User: A phenylalanine among acidic helix residues marks this site on the Spo0E like sporulation regulatory protein from the Rhizobium/Agrobacterium group.

The target is: MNPPAPRDTAPTPVAVTQHVELLRQEIEELLDSKFRAYGSANLNAAEVARLDSEIERLNAIIARYRTLGLLG

The starting antibody Fv is: VH: EVQLVESGGGVVQPGRSLRLSCAASGFTFSYYAMHWVRQAPGKGPEWVAVIRVRSSFKHSADSVKGRFTISRDNSFNTLYLQMNSLGPEDTAVYYCAREADYDGSYLGTFAVDFWGQGTLVTVSS VL: QSVLTQPPSVSGAPGQRVTISCTGSSSNIGAGMKVHWYQQLPGRAPKLLIFDNEPADSGVPDRFSGSKSGTSASLAITGLQTEDEAYYYCQSFDIATREGVFGGGTKVTVL

Structure prediction before any mutation:
Amino acid sequence: MNPPAPRDTAPTPVAVTQHVELLRQEIEELLDSKFRAYGSANLNAAEVARLDSEIERLNAIIARYRTLGLLG
Amino acid sequence: EVQLVESGGGVVQPGRSLRLSCAASGFTFSYYAMHWVRQAPGKGPEWVAVIRVRSSFKHSADSVKGRFTISRDNSFNTLYLQMNSLGPEDTAVYYCAREADYDGSYLGTFAVDFWGQGTLVTVSS
Amino acid sequence: QSVLTQPPSVSGAPGQRVTISCTGSSSNIGAGMKVHWYQQLPGRAPKLLIFDNEPADSGVPDRFSGSKSGTSASLAITGLQTEDEAYYYCQSFDIATREGVFGGGTKVTVL
Repeated sequence: MNPPAPRDTAPTPVAVTQHVELLRQEIEELLDSKFRAYGSANLNAAEVARLDSEIERLNAIIARYRTLGLLG
Repeated sequence: EVQLVESGGGVVQPGRSLRLSCAASGFTFSYYAMHWVRQAPGKGPEWVAVIRVRSSFKHSADSVKGRFTISRDNSFNTLYLQMNSLGPEDTAVYYCAREADYDGSYLGTFAVDFWGQGTLVTVSS
Repeated sequence: QSVLTQPPSVSGAPGQRVTISCTGSSSNIGAGMKVHWYQQLPGRAPKLLIFDNEPADSGVPDRFSGSKSGTSASLAITGLQTEDEAYYYCQSFDIATREGVFGGGTKVTVL
């Protein structure tokens, strides 16, 4: 994660909200893919781990916004 | 405040159908994955089905697969459970439950943070 | 029968520590799946108490905690109080069946 922008260039609440919505949409697609990777006789543990890393990365961006007080 | 109110339970004969409804309020319904969880008298809870936010993702327990269908109407903040071919083993209190939205829940955590009061379904001859 | 196994009951005096075990298998807790705990007071719906070994929100006293190891998990209640008398259920996810799975419940009795 890059350091936050200087105060005079901080993202607007609308821009943050739009970004969070896109991140949530991507997370839902990754969760769908992860769920489909379970339940097979040939569990693909590497694919599950890859999906988990991506889900974690996107959630960390959202959590960063919350920590900075940029989500309402 | 978060509220979930189930309805549609009752006494039915084996082989019949019921449709349960859950009215949601106090939160943005369309942002949450939603679950049905049932609890037979004197027993622990049993997960029944989930419907997620996007991709029309829904999944149900093997014990009800093919007989029960979870659905949602985000316009009316309502969750549904269509229950077909009911048997005595389906007798339980049915709870509508909201999946905990907690730093982007991973699929498979299935934790639920709010439950309705439940609606009783009794299947008997 | 419940997928996760819990003792039917445990008891303790006020102020004591009690633990509740939750035993799963290699396809759920043993696969590294998170374990959650619910408290159910008489006549009420269950309430999420512990999310992945930690209190679910700031309203849950820190005397409640979870842990897991191998195929099993445990809920600990320290400083037992009379209002802790309730049923407690563990929950996890089973990767073979792709289902949420619960324990059969443990009644905590405060002596």

How do they meet?

Model: All structures and binding outcomes here come from computation, not measurement. Numbering is sequential along each chain; HC and LC mark the antibody's heavy and light chains, and unprefixed residues are the target's. That phenylalanine, F35, lies against HC F57, HC H59, HC L107, LC F93 and LC R98. Nearby, HC R52 and HC R54 pair with E28 and E29.

User: HC R54 salt-bridges E29, HC G104 grazes I55 and N59, and LC R98 hydrogen-bonds to the backbone of F35 and Y38. How does a design with HC R54K, HC G104V and LC R98L fare?

Model: It is predicted to fare worse, so the start remains the current lead. HC K54 keeps the bridge and HC V104 meets N59. LC L98 rests on Y38, but its side chain cannot hydrogen-bond, and LC I95 loses its backbone bond to G39. Those missing bonds may explain the decline.

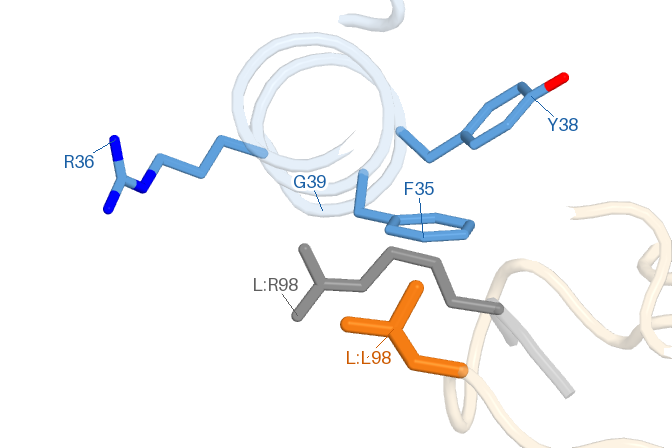
LC R98L beside F35, R36, Y38 and G39, with the old side chain gray, the new orange and target residues blue. Each close-up shows one of several predicted models, with close polar atoms joined by dashes; only those that persist from model to model count as bonds in the text.

User: HC Y102 has no steady contact, HC D103 brushes N59 and R66, and HC L107 sits against L31 and F35. Assess whether HC Y102P, HC D103E and HC L107R damage binding.

Model: They don't; predicted binding improves, and this becomes the current lead. HC R107 salt-bridges E56 and lies against N59, HC E103 makes a backbone hydrogen bond with R66, and HC P102 stays unengaged. HC Y31 loses its backbone bond to R24. The new charge pair plausibly helps, though the substitutions are not separated here.

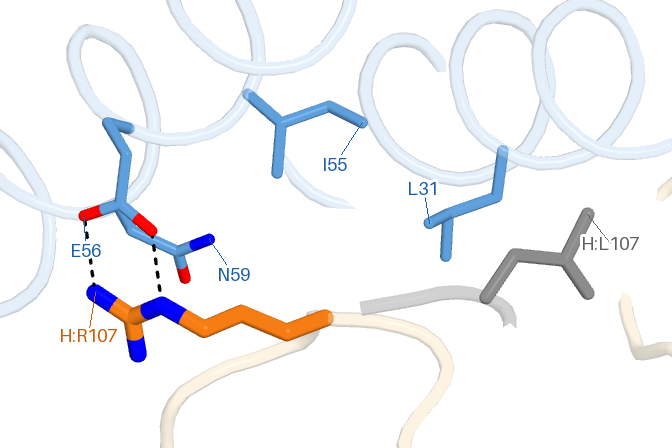
HC L107R near L31, I55, E56 and N59, with the old binder laid onto the new pose.

User: LC A96 has no steady target contact. Is binding lost with LC A96S?

Model: No, it's predicted to be preserved. Serine finds no partner either, probably why the added hydroxyl matters little. The current lead keeps alanine.

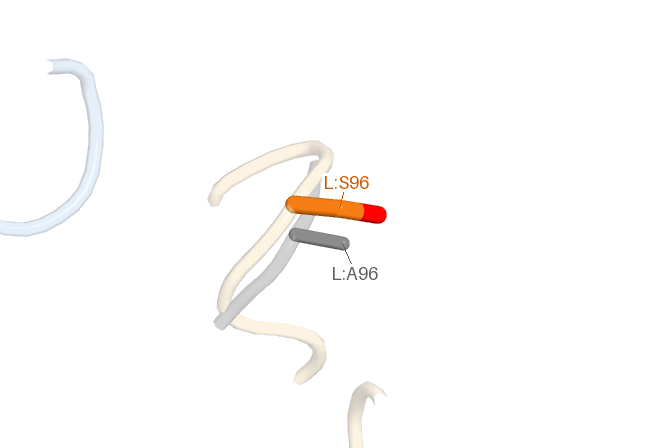
LC A96S, with no target residue close enough to draw.

User: HC Y106 contacts R24, I27, I62 and N59, HC R107 pairs with E56, and HC G108 skims L31. How do HC Y106D, HC R107V and HC G108M fare?

Model: They fare worse in the prediction. HC M108 reaches L31 and F35, but HC D106 disengages, HC V107 cannot pair with E56, and HC E103 loses its bond to R66. The added packing apparently cannot cover those losses.

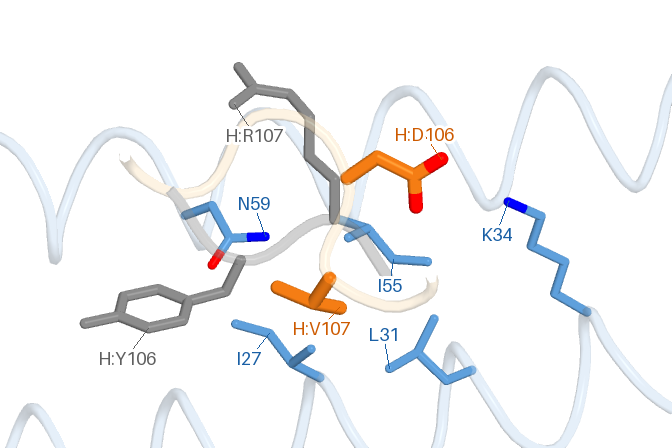
HC Y106D and HC R107V near I27, L31, I55 and N59, with the old binder laid onto the new pose.

User: HC F57 rests on D32 and F35. Assess whether HC F57Y damages binding.

Model: It doesn't; modelled binding improves, and the substitution joins the current lead. Tyrosine keeps both contacts and adds R36, while HC S56 bonds to D32 and HC R52 meets F35. HC H59 and LC R98 stop packing against F35, and HC Y106 loses its hydrogen bond to R24. A ring with a polar tip likely suits this spot, where an aromatic residue adjoins charged ones.

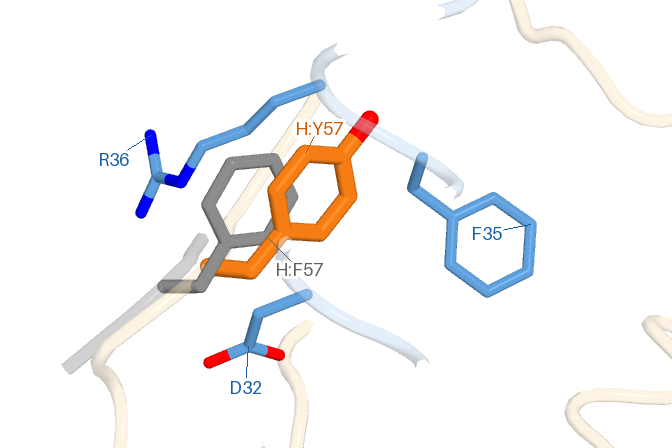
HC F57Y beside D32, F35 and R36.

User: HC R54 pairs with E29, HC Y106 lies across R24, I27 and I62, and LC M33 grazes Y38. Is binding lost with HC R54S, HC Y106R and LC M33Q?

Model: Yes, predicted binding declines. HC S54 gives up the E29 bridge, HC R106 finds no steady partner, and HC R107 loses E56. LC Q33 still grazes Y38, so the heavy-chain changes seem the likelier cause.

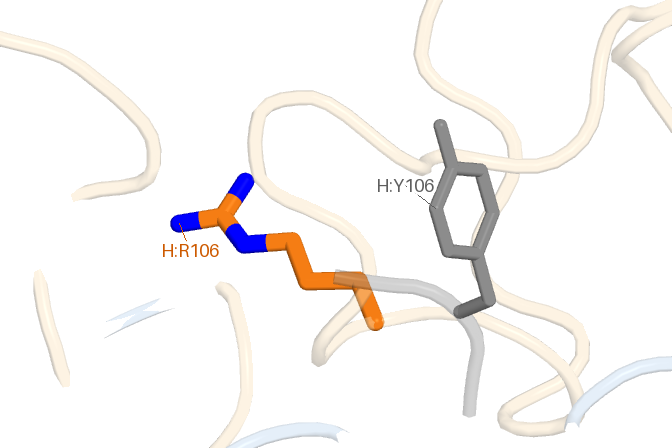
HC Y106R, with the old binder laid onto the new pose and no target residue close enough to draw.

User: LC R98 bonds to the F35 backbone and leans on Y38 and G39. How does LC R98D fare?

Model: It is predicted to fare far worse, with no reliable placement of the antibody. Arginine can donate hydrogen bonds to backbone carbonyls at a helix end; aspartate is shorter and would probably repel them.

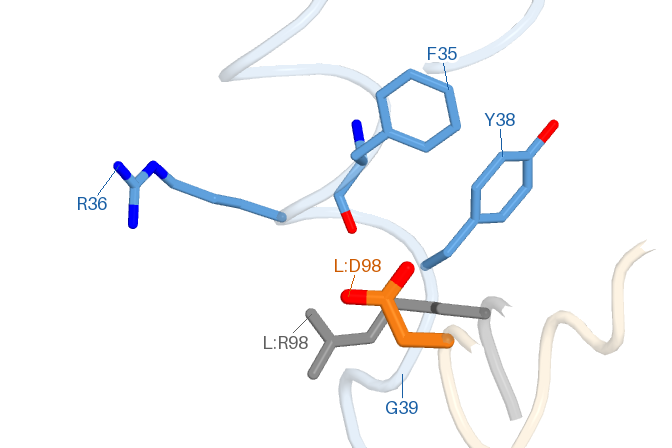
LC R98D with F35, R36, Y38 and G39.

User: HC Y57 covers D32, F35 and R36, HC G104 brushes R66, and LC A96 now skims G39. Assess whether HC Y57F, HC G104D and LC A96S damage binding.

Model: They do; computed binding suffers. HC F57 loses R36, HC S56 loses D32 and HC R52 leaves F35, reversing the tyrosine's gains. HC D104 only brushes R66 and LC S96 is unengaged, making the missing hydroxyl the main suspect.

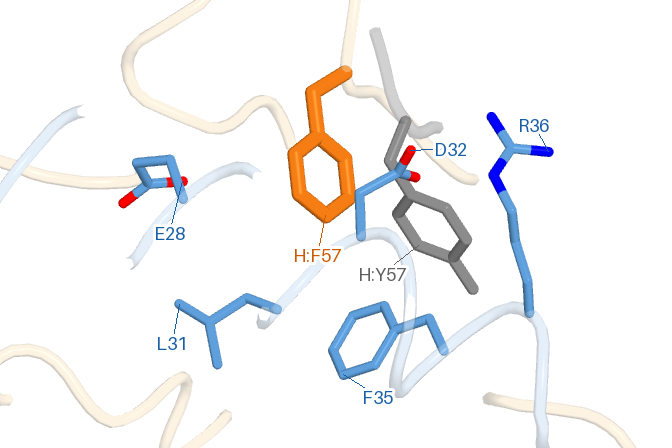
HC Y57F among E28, L31, D32, F35 and R36.

User: HC Y31 bonds to E21 and rests on R24, HC Y57 covers D32, F35 and R36, and HC G108 grazes L31 and F35. Is binding lost with HC Y31L, HC Y57K and HC G108N?

Model: Yes, predicted binding declines sharply. No dependable pose emerges, so contacts cannot assign blame, though removing two interface rings is a plausible cause.

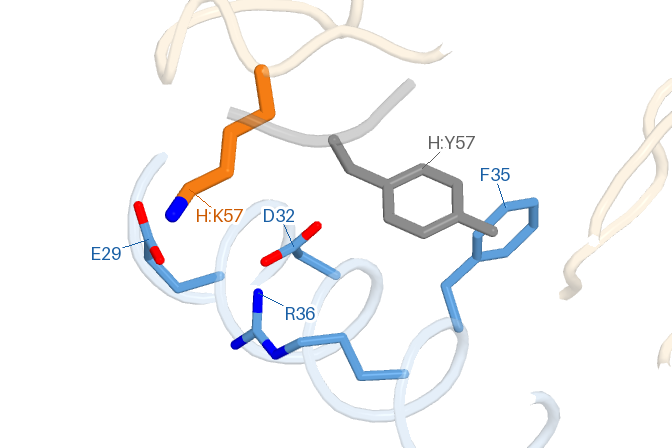
HC Y57K with E29, D32, F35 and R36.

User: HC R52 salt-bridges E28 and touches F35, while HC Y31 and HC Y57 sit as just described. How do HC Y31F, HC R52L and HC Y57D fare?

Model: They are expected to fare far worse, and the binding geometry is uncertain. Removing a positive charge near E28 while adding a negative one near D32 probably suits this acidic helix poorly.

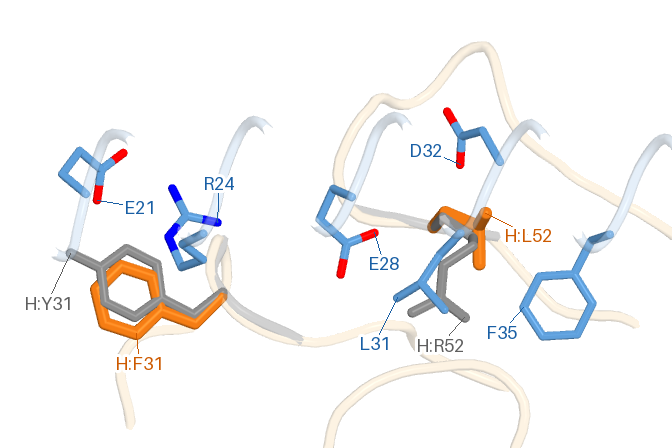
HC Y31F and HC R52L near E21, R24, E28 and F35, with the variant laid onto the earlier pose.

User: HC Y57 spans D32, F35 and R36, HC G108 skims L31 and F35, and LC R98 bonds to the F35 backbone. Assess whether HC Y57L, HC G108L and LC R98V damage binding.

Model: They do; predicted binding suffers badly. HC L57 retains only D32. HC L108 and LC V98 both meet F35, but the bond to its backbone disappears, as does that between HC S56 and D32. Nonpolar contact around F35 seems a poor replacement for these polar interactions.

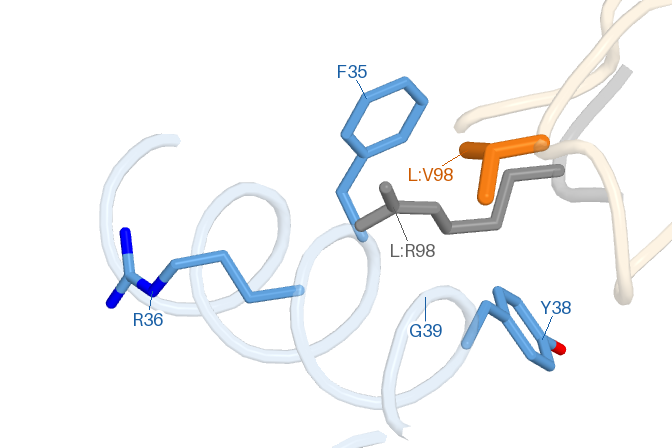
LC R98V beside F35, R36, Y38 and G39.

User: HC R54 pairs with E29, LC I95 touches Y38 and bonds to the G39 backbone, and LC A96 grazes G39. Is binding lost with HC R54T, LC I95V and LC A96T?

Model: Yes, modelled binding falls steeply. Both light-chain positions keep their contacts, whereas HC T54 hardly reaches E29 and HC R107 stops packing against E56. The lost E29 bridge likely contributes, but the contacts don't fully explain so large a drop.

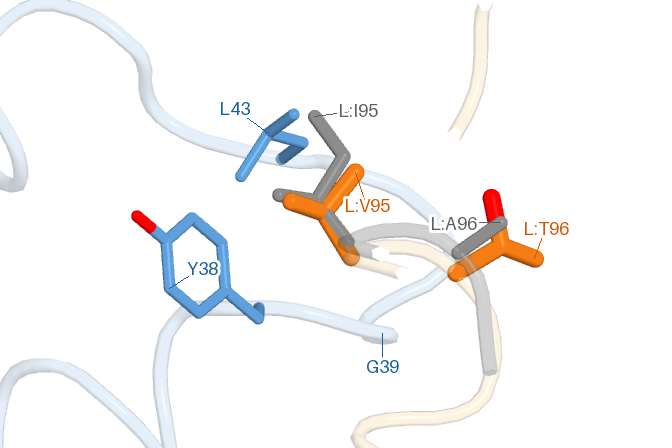
LC I95V and LC A96T near Y38, G39 and L43.

User: HC G104 brushes R66, HC R107 engages E56 and N59, and HC G108 skims L31 and F35. How do HC G104D, HC R107K and HC G108Y fare?

Model: They fare far worse in the model. HC D104 gains a salt bridge to R66 and HC Y108 lies against L31 and F35, yet HC K107 scarcely reaches E56 and HC Y106 loses its backbone bond to N59. Lysine may lack arginine's reach, or the loop may need its glycines' flexibility.

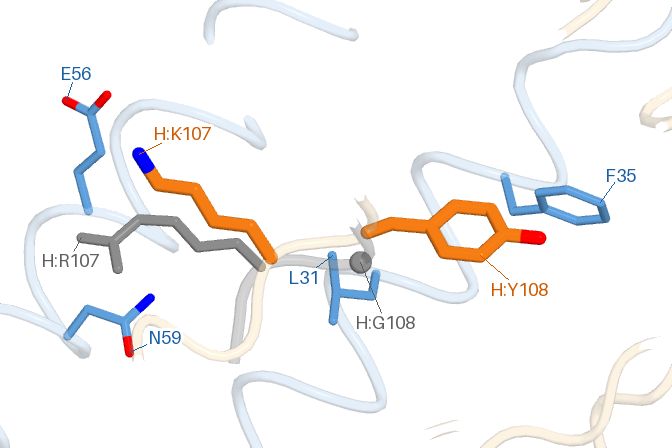
HC R107K and HC G108Y with L31, F35, E56 and N59.

User: HC R52 pairs with E28 and leans on F35. Assess whether HC R52N alone damages binding.

Model: It does; predicted binding suffers severely, leaving no trustworthy pose. Short, neutral asparagine presumably cannot replace either the charge pair or the contact with the ring.

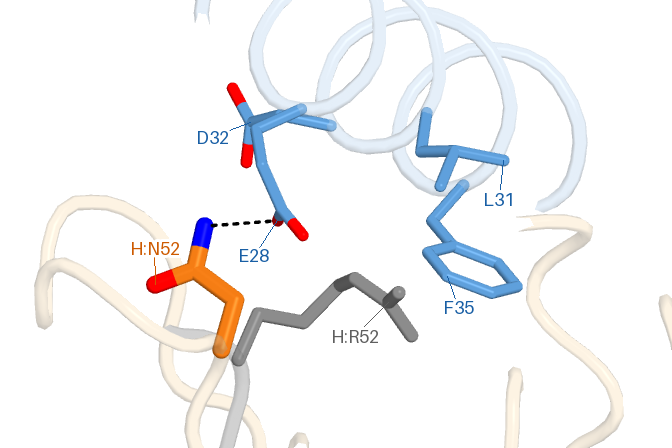
HC R52N with E28, L31, D32 and F35.

User: HC R107 salt-bridges E56 and rests on N59. Is binding lost with HC R107G?

Model: Yes, computed binding declines. Glycine merely grazes L31 and K34. This single substitution supports a contribution from the arginine itself, probably through E56.

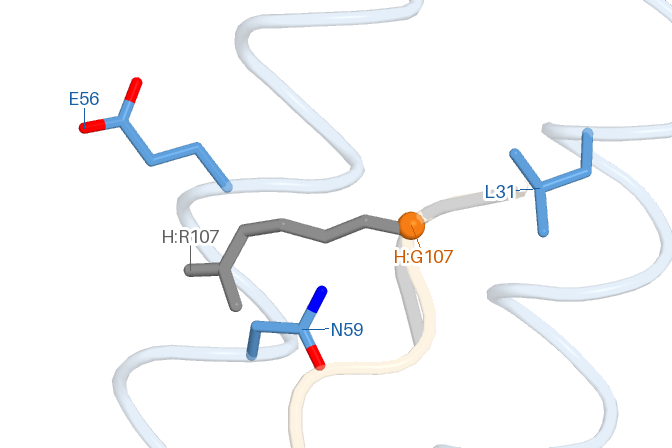
HC R107G near L31, E56 and N59.

User: HC V53 sits against E28. How does HC V53R fare?

Model: It is predicted to fare worse. Arginine adds hydrogen bonds with R24 and E28, but HC R54 loses its E29 bridge and HC S56 its D32 bond. The larger residue may shift its neighbours out of position.

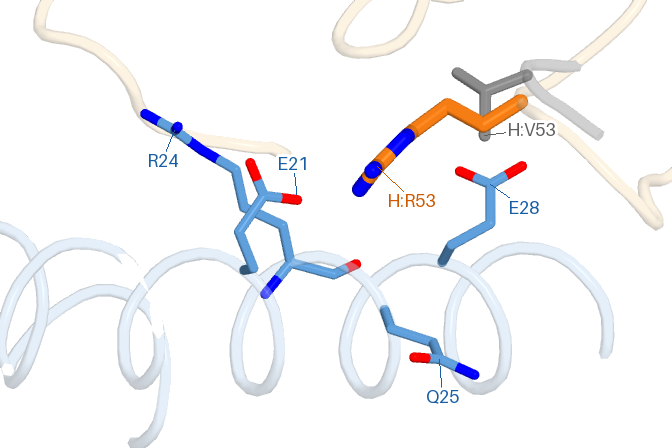
HC V53R among E21, R24, Q25 and E28.

User: HC S56 hydrogen-bonds to D32 and has a backbone bond with R36. Assess whether HC S56W damages binding.

Model: It does; modelled binding suffers. Tryptophan keeps the R36 bond and meets E29, but loses the D32 bond. A small hydroxyl seems more useful here than bulk.

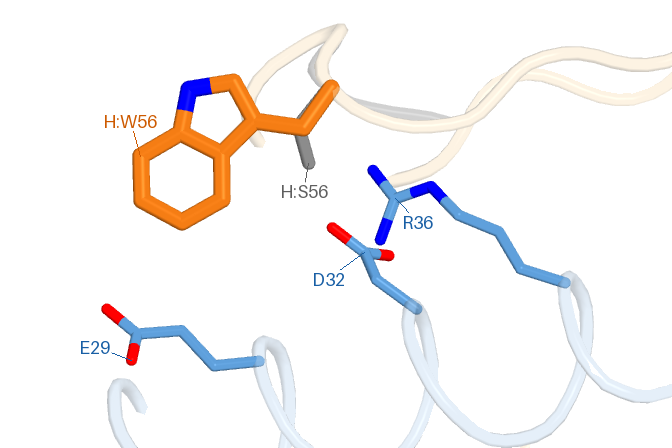
HC S56W beside E29, D32 and R36.

User: HC Y57 covers D32, F35 and R36, HC E103 bonds with R66, and HC R107 pairs with E56. Is binding lost with HC Y57F, HC E103D and HC R107G?

Model: Yes, predicted binding declines greatly. HC F57 trades R36 for L31, HC D103 disengages, HC G107 loses E56, and HC S56 releases D32. Weakening two loops together probably compounds the cost.

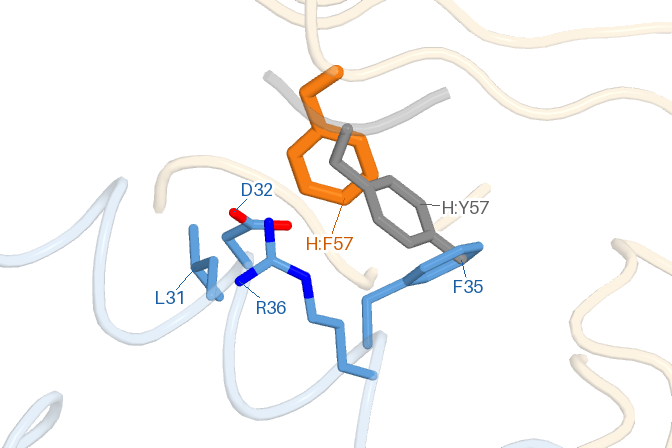
HC Y57F with L31, D32, F35 and R36.

User: Which design is best overall, and what does this target want?

Model: The best carries HC F57Y, HC Y102P, HC D103E and HC L107R. It is predicted to bind far better than the start, with moderate confidence in its interface.

Its sequence is: VH: EVQLVESGGGVVQPGRSLRLSCAASGFTFSYYAMHWVRQAPGKGPEWVAVIRVRSSYKHSADSVKGRFTISRDNSFNTLYLQMNSLGPEDTAVYYCAREADPEGSYRGTFAVDFWGQGTLVTVSS VL: QSVLTQPPSVSGAPGQRVTISCTGSSSNIGAGMKVHWYQQLPGRAPKLLIFDNEPADSGVPDRFSGSKSGTSASLAITGLQTEDEAYYYCQSFDIATREGVFGGGTKVTVL

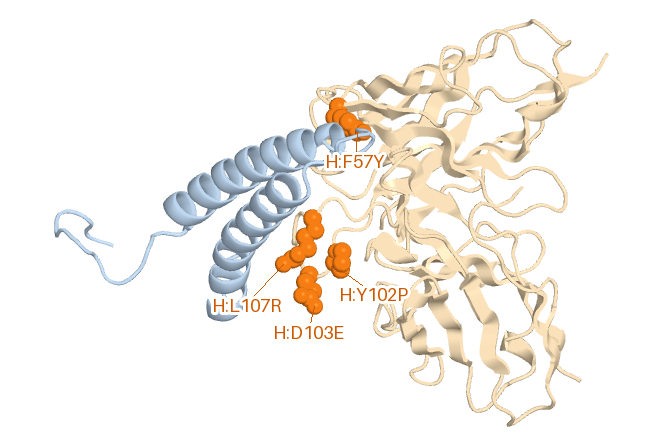
The whole complex, with the target pale blue, the binder pale orange and side chains that differ from the start as orange spheres.

The predictions favor arginines facing the target's glutamates: HC R52 for E28, HC R107 for E56 and, on evidence from combined substitutions only, HC R54 for E29. Around F35, they favor tyrosine at HC 57, a small hydroxyl at HC 56 for D32, and arginine at LC 98 for the backbone. LC F93 and LC I95 supply nonpolar contact with Y38, while the HC Y106 ring covers R24, I27 and I62, though none is tested alone.

They disfavor shortening those arginines, acid at LC 98, and bulky replacements at HC 53 or HC 56. Designs replacing HC G104 or HC G108 also fall behind, always alongside other substitutions. Extra contacts tend not to pay when they cost an existing salt bridge.